The starting design is a nanobody modelled against a ParE-like toxin domain-containing protein from a type II toxin-antitoxin system of Bacillota. Its CDR2 lies along the target's strands, while CDR1, CDR3 and part of the framework meet the helices near both ends of the target chain. Structures and binding outcomes here all come from prediction, with no laboratory testing.

Target sequence: MMYKAVLLPRAEKQLRKLKDRGLIQEFRECLREICEQPSRKSKVGDLQGVWAHGFSYRGVSYRVAYFLDREKQTVYVIGLGSHEGFWEEIKRYLK

Starting nanobody: DVQLQASGGGSVQAGGSLRLSCVASQNINSFYFLGWYRQVPGSQRERVALIVSSSTYYAGSVEGRFTISRDNAKNSIYLQMNNLKPEDSAVYYCRAFNYNTYWGQGTQVTVSS

This is the structural model for those sequences.
């Protein structure tokens, strides 16, 4: 059973600002993979309830951070970006 | 612009209970994140409980004792605090956020041994 993805405002804005069509496609594939098996991805140890999934594109590591709502079968995407500095930004947003 | 008004704090003996309330000036359904935070003087504010849609998350120190909830009809967020301990003494702040964040003014909780 496939989950629905909801891009929260921060993540939606990040995706809309991307100009590289290949990168955009990689993020969309990443979101599809998350929605297929959201509880099979990595938990983020110091962020309660936050999951992550990622990919590499042209030598850069990217991550998508999200919350999982099993009752509504919904993935709430809170951020996306490159590996460097990504988790500091997510922590500041949630803390 | 959203205003949050926190209430329900007070003094209670250890083992007691309190229920905090936070009333928003606008519809809280517009927020993906609703939370309660607390701050002891000289320390950083820490997240106590968080609602993301229909899911709830708690700091380890309060799990099993505190319950965050919402009432959309009353535009209110609640924190039920049971089995209170002296280390729970703090100013408690409600928060509602998406991009922008809005904080309540705080309500003092004092737990005596």
């Amino acid at each position: 059973m496939m989950y629905k993805a909801v891009l929260l405002p921060r993540a939606e804005k990040q995706l809309r600002k991307l100009k590289d069509r290949g990168l955009i496609q990689e993020f969309r594939e990443c979101l599809r993979e998350i929605c297929e098996q959201p509880s099979r991805k990595s938990k983020v140890g110091d962020l309660q309830g936050v999951w992550a999934h990622g990919f590499s594109y042209r030598g850069v590591s990217y991550r998508v951070a999200y919350f999982l709502d099993r009752e509504k079968q919904t993935v709430y995407v809170i951020g996306l970006g490159s590996h460097e500095g990504f988790w500091e930004e997510i922590k500041r947003y949630l803390k | 612009d959203v205003q949050l008004q926190a209430s329900g704090g007070g003094s209670v003996q250890a083992g007691g209970s309190l229920r905090l309330s936070c009333v928003a000036s606008q519809n809280i359904n517009s927020f993906y994140f609703l939370g309660w935070y607390r701050q002891v003087p000289g320390s950083q504010r820490e997240r106590v409980a968080l609602i993301v849609s229909s899911s709830t998350y708690y700091a380890g120190s309060v799990e099993g004792r505190f319950t965050i909830s919402r009432d959309n009809a009353k535009n209110s967020i609640y924190l039920q605090m049971n089995n209170l301990k002296p280390e729970d003494s703090a100013v408690y702040y409600c928060r509602a956020f998406n991009y922008n964040t809005y904080w309540g003014q705080g309500t003092q909780v004092t737990v005596s041994s």

Numbering is sequential along each chain, without an antibody scheme. All mutations are in the nanobody, and each variant is compared with the working design, the best so far.

The first variant combines F33A and Y57V. Phe33 in CDR1 rests against the target's Leu8, Phe67, Ile78 and Tyr93, and Tyr57 in CDR2 against its Gly49 and Phe67. The variant ranks far lower and cannot be placed reliably. Removing both rings probably leaves hydrophobic surface uncovered, though their effects cannot be separated.

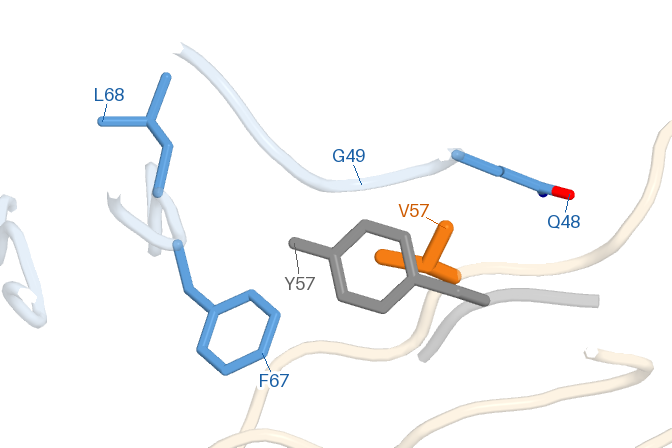
Y57V near target Gln48, Gly49, Phe67 and Leu68, with the old side chain gray, the new one orange and target residues blue. Here and below, any dashes link polar atoms that lie close in one sampled model; the text goes by what most predictions agree on, which may be fewer bonds.

S54F and F97Q replace a CDR2 serine hydrogen-bonded to the target's Asp69 and a CDR3 ring lying on its Tyr93. The pair is predicted to be very damaging, and the binding geometry becomes uncertain. Either could be responsible: phenylalanine lacks serine's hydroxyl, and glutamine offers little nonpolar surface.

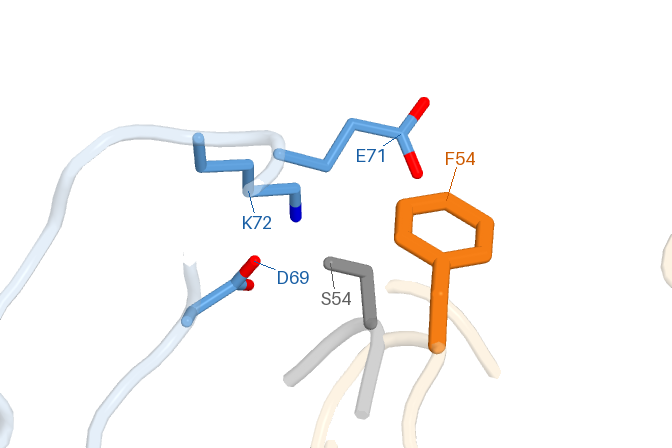
S54F beside target Asp69, Glu71 and Lys72.

S55Y and Y58N are both in CDR2, where Ser55 only grazes the target's Leu68 and Asp69 and the Tyr58 backbone bonds to its Gln48. The modelled interaction gets much weaker, with no dependable placement. Tyrosine may crowd position 55, or losing the ring at 58 may unsettle the loop.

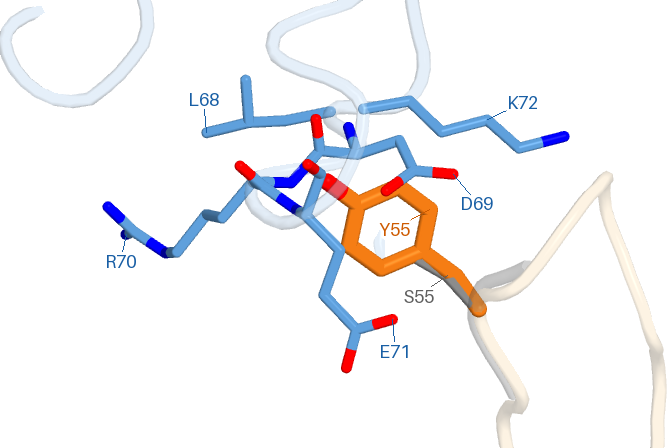
S55Y, overlaid on the earlier pose, near target Leu68, Asp69, Arg70 and Lys72.

Y99K changes the CDR3 residue that leans on Pro9, Arg10 and Lys13 of the target's first helix. It is expected to hurt, and the complex is poorly defined. A positive charge is plausibly unwelcome beside arginine and lysine.

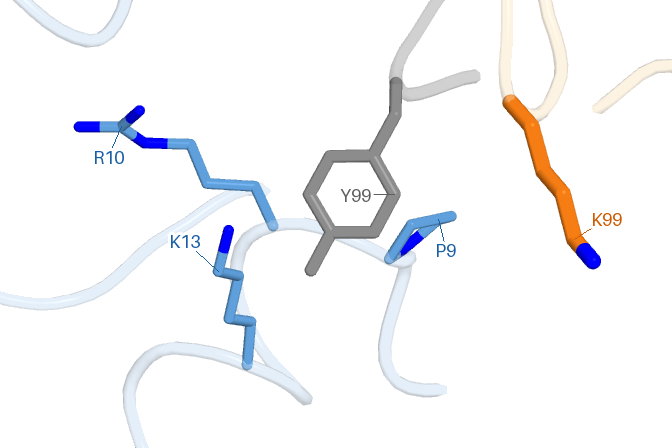
Y99K facing target Pro9, Arg10 and Lys13.

S55N revisits the lightly engaged Ser55, alongside T101S at a CDR3 position with no lasting target contact. This variant ranks higher and becomes the working design. Asn55 hydrogen-bonds to the backbone of target Leu68, while Ser101 stays clear of the interface. The new bond may contribute, but neither mutation is isolated.

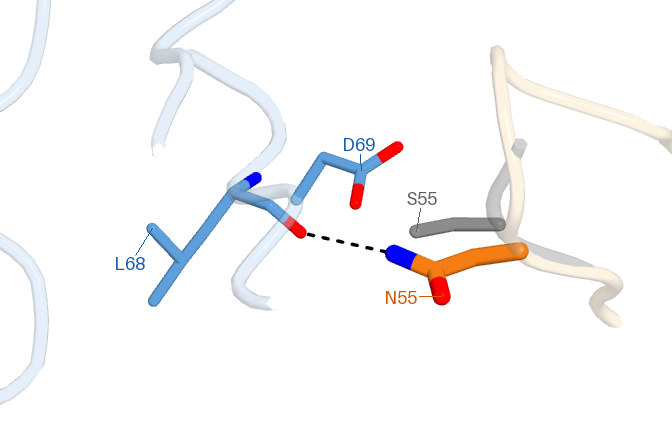
S55N beside target Leu68 and Asp69.

Next come S53M and Y57F. Ser53 in CDR2 hydrogen-bonds to the target's Asp69, Lys72 and Tyr76, and Tyr57 now touches its Gln48, Gly49 and Phe67. The modelled interaction gets weaker. Met53 makes only nonpolar contact with Leu8 and Tyr76, and Phe57 lets go of Gln48. The lost serine bonds are a possible cause.

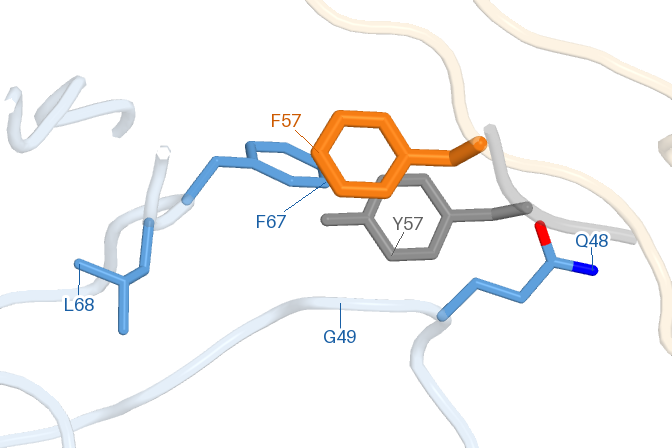
Y57F near target Gln48, Gly49, Phe67 and Leu68.

S54H alters a serine that now bonds to the target's Asp69 and Glu71. It is predicted to be damaging. His54 turns to target Lys72 instead, and the nanobody's Ser53 loses its own bond to that lysine. A small hydroxyl seems to suit these acidic neighbours better.

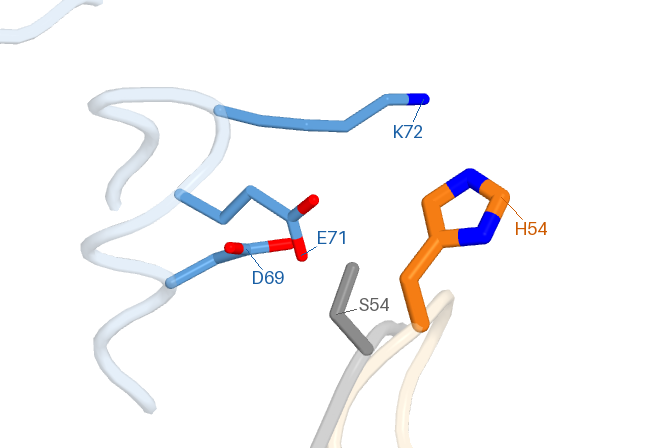
S54H among target Asp69, Glu71 and Lys72.

Y57F returns with Y99L. Tyr57 sits on the target's Gln48, Gly49 and Phe67, while Tyr99 touches Pro9, Arg10 and Lys13 and hydrogen-bonds to the last. The combination is predicted to be advantageous, and both mutations enter the working design. Phe57 retains Gly49 and Phe67, and Leu99 retains Pro9 and Arg10. Nearby, Asn55 switches to target Asp69 and Phe97 reaches target Leu94. Nonpolar contact appears sufficient at both mutated sites, though neither can take the credit alone.

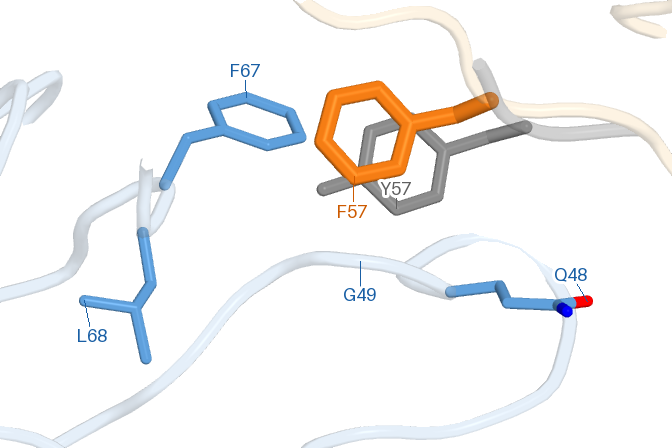
Y57F against target Gln48, Gly49, Phe67 and Leu68.

N98H replaces a CDR3 asparagine whose backbone bonds to the target's Tyr93. The variant ranks much lower. His98 keeps that bond and adds contact with Pro9, while the nanobody's Leu99 leaves target Arg10. These small shifts do not explain so large a drop.

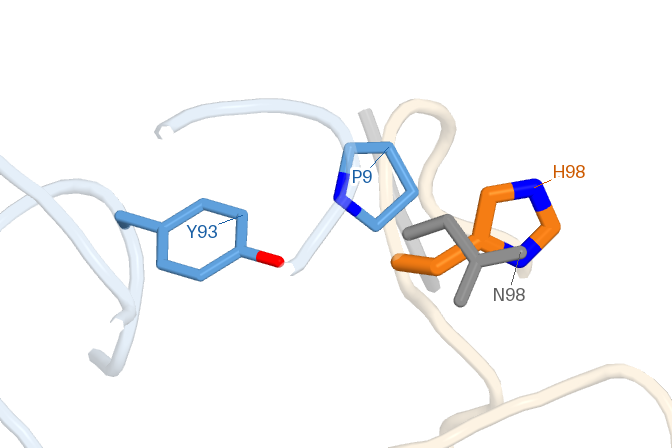
N98H near target Pro9 and Tyr93.

R95W changes the CDR3 arginine that hydrogen-bonds to the backbone of the target's last residues, Tyr93, Leu94 and Lys95. It is expected to hurt badly, and no trustworthy arrangement emerges. Tryptophan presumably cannot replace arginine's reach, charge and spread of hydrogen-bond donors.

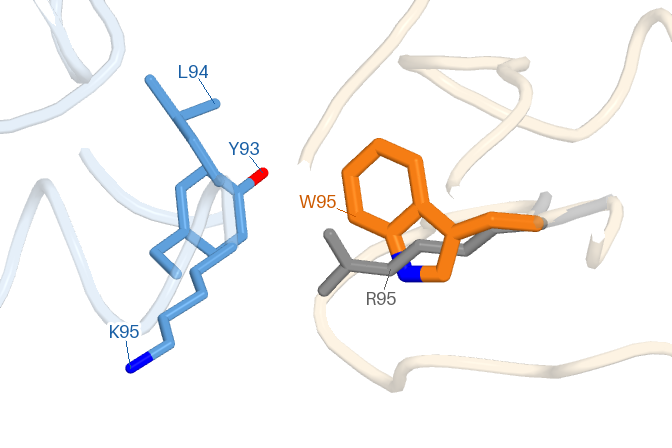
R95W, overlaid on the earlier pose, beside target Tyr93, Leu94 and Lys95.

N55R and N98Y replace the asparagines bonded to the target's Asp69 and, through the backbone, its Tyr93. The modelled interaction gets far weaker and its geometry is unresolved. Arginine might seem a natural partner for Asp69, but either larger side chain could be hard to accommodate.

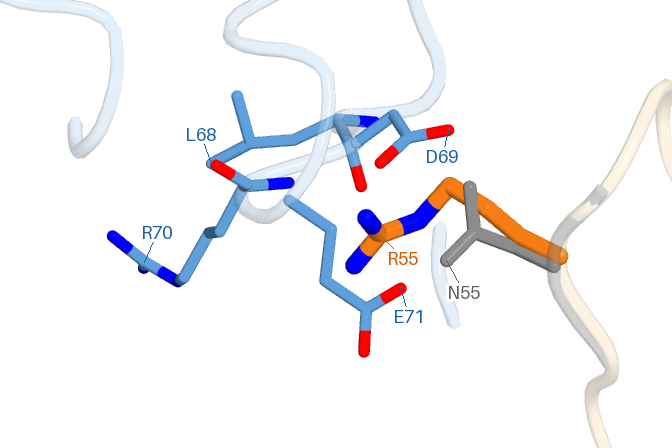
N55R, overlaid on the earlier pose, near target Leu68, Asp69, Arg70 and Glu71.

S53Y is paired with L99Y, which restores the starting tyrosine. Ser53 bonds to the target's Tyr76, and Leu99 covers its Pro9 and Arg10. The prediction is strongly damaging. Tyr53 spreads over Val6, Leu8 and Tyr76 without the hydrogen bond, and Tyr99 merely brushes Arg10 and Lys13. The nanobody's Tyr32 also loses target Leu8, suggesting that the new ring at 53 displaces it, although either mutation may contribute.

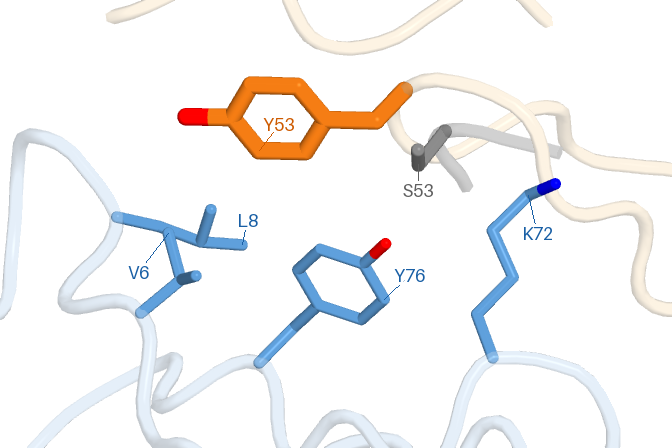
S53Y near target Val6, Leu8, Lys72 and Tyr76.

N55S puts the original serine back where Asn55 touches and bonds to the target's Asp69. It ranks far higher and becomes the working design. Ser55 now bonds to both Asp69 and Tyr76, while the nanobody's Leu50 and Val52 gain contact with target Phe67 and Tyr76, respectively. The smaller residue may let CDR2 settle closer. Serine was hardly engaged here at the start, so its value seems to depend on the intervening mutations.

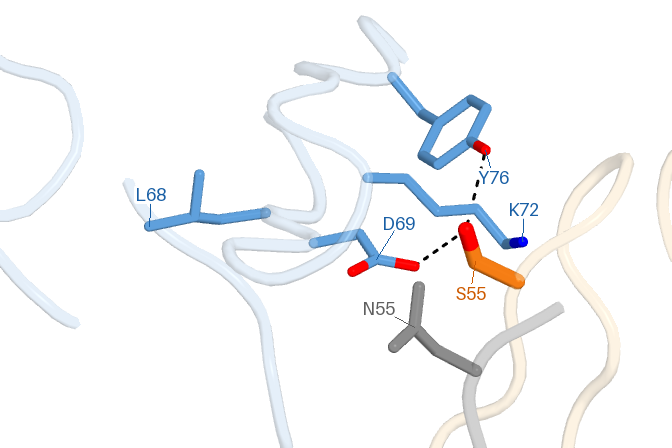
N55S among target Leu68, Asp69, Lys72 and Tyr76.

S55I replaces that serine and its bonds to the target's Asp69 and Tyr76. The modelled interaction gets weaker. Ile55 only touches Asp69, and Leu50 and Val52 lose their recent gains, consistent with a bulkier, nonpolar group holding the loop away.

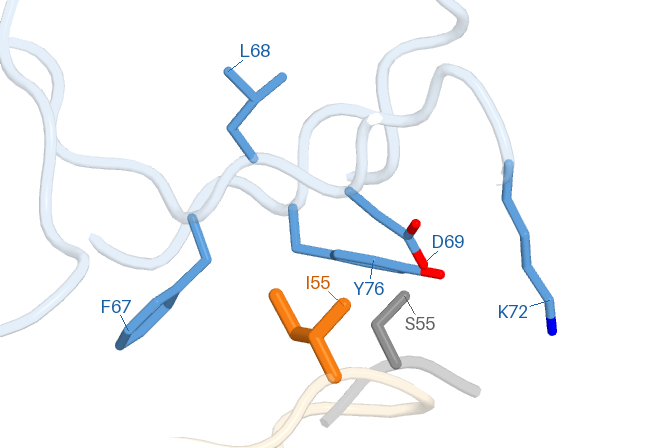
S55I near target Phe67, Asp69, Lys72 and Tyr76.

L50N and R95G remove a CDR2 leucine resting on the target's Phe67 and the arginine bonded to the backbone of its Tyr93 and Leu94. The variant ranks far lower, without a credible placement. Lost hydrophobic cover, lost hydrogen bonds or both could account for this.

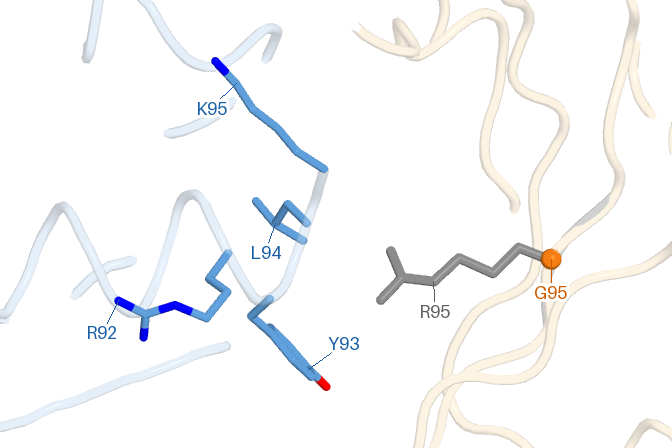
R95G, overlaid on the earlier pose, beside target Arg92, Tyr93, Leu94 and Lys95.

F33I comes with S55T. Phe33 now spans the target's Leu8, Ile78 and Tyr93, and Ser55 bonds to its Asp69 and Tyr76. Together they are expected to hurt considerably. Ile33 reaches only Leu8, and Thr55 keeps the Asp69 bond but loses the one to Tyr76. Both changes plausibly loosen the fit.

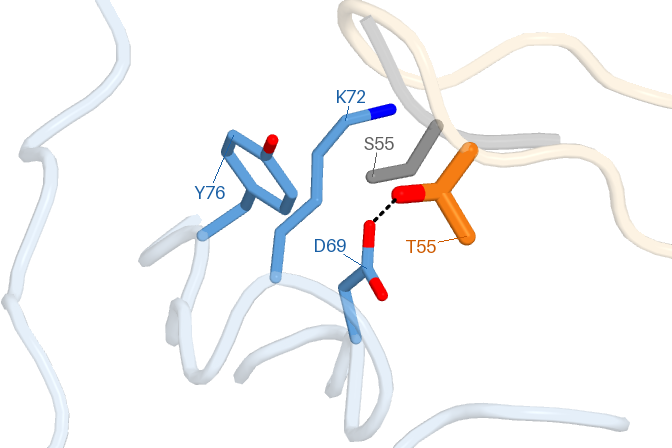
S55T beside target Asp69, Lys72 and Tyr76.

F97L replaces the ring lying across the target's Tyr93 and Leu94. It is predicted to be highly damaging. Leu97 holds only Tyr93, and the nanobody's Phe33 shifts from target Ile78 to Leu94. The broad ring probably both covers this helix and keeps Phe33 in position.

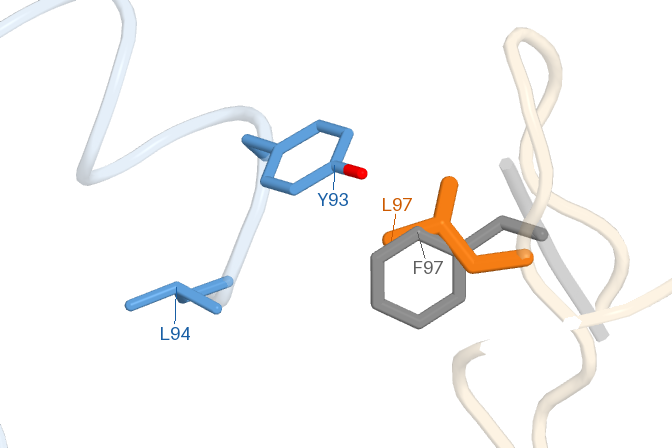
F97L against target Tyr93 and Leu94.

F33V shortens the side chain that bridges the target's Leu8, Ile78 and Tyr93. The variant ranks lower. Val33 scarcely reaches Leu8, and the nanobody's Phe97 loses target Leu94. Valine is likely too small for this hydrophobic patch, as alanine and isoleucine may also be.

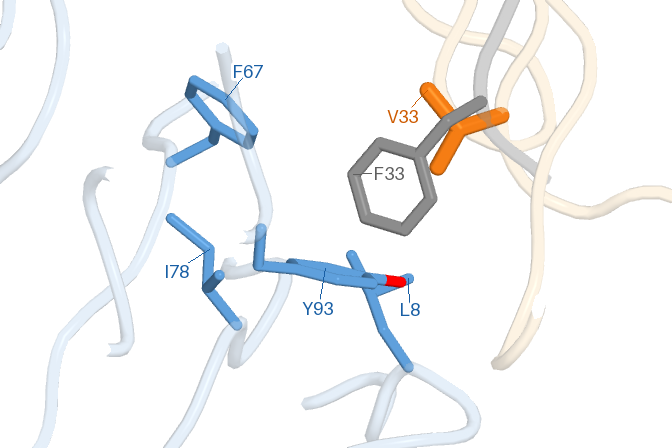
F33V near target Leu8, Phe67, Ile78 and Tyr93.

The best design overall is the one reached with N55S. It differs from the start by Y57F, Y99L and T101S, ranks far higher and has a confidently predicted interface.

Final nanobody: DVQLQASGGGSVQAGGSLRLSCVASQNINSFYFLGWYRQVPGSQRERVALIVSSSTFYAGSVEGRFTISRDNAKNSIYLQMNNLKPEDSAVYYCRAFNLNSYWGQGTQVTVSS

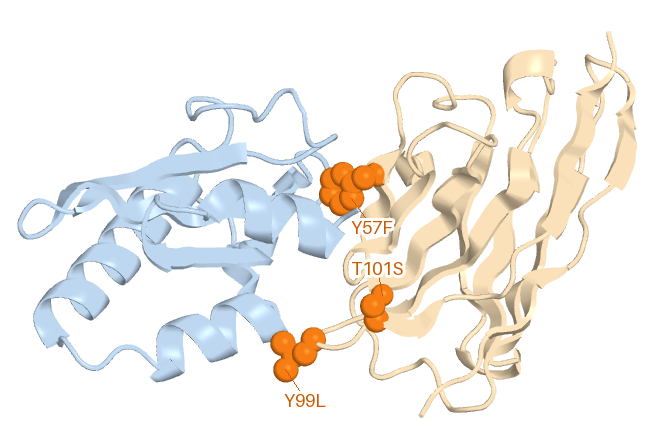
The final complex, with the target pale blue, the nanobody pale orange and side chains that differ from the start as orange spheres.

For this target, the predictions favor a hydrophobic centre with polar edges. Nanobody Phe33 and Phe97 supply the broad rings that cover target Leu8, Ile78, Tyr93 and Leu94. Leu50, Val52 and Phe57 provide nonpolar contact with target Phe67, and Leu99 gives an uncharged partner to Pro9 and Arg10. At the edges, Arg95 and framework Tyr37 bond to the target's C-terminal backbone, Asn98 holds Tyr93 through its own backbone, and small serines at 53 to 55 fit the region around target Asp69 and Tyr76. The predictions argue against shrinking the rings at 33 or 97, replacing Arg95, adding bulk at 53 to 55 or at 98, and placing a positive charge at 99.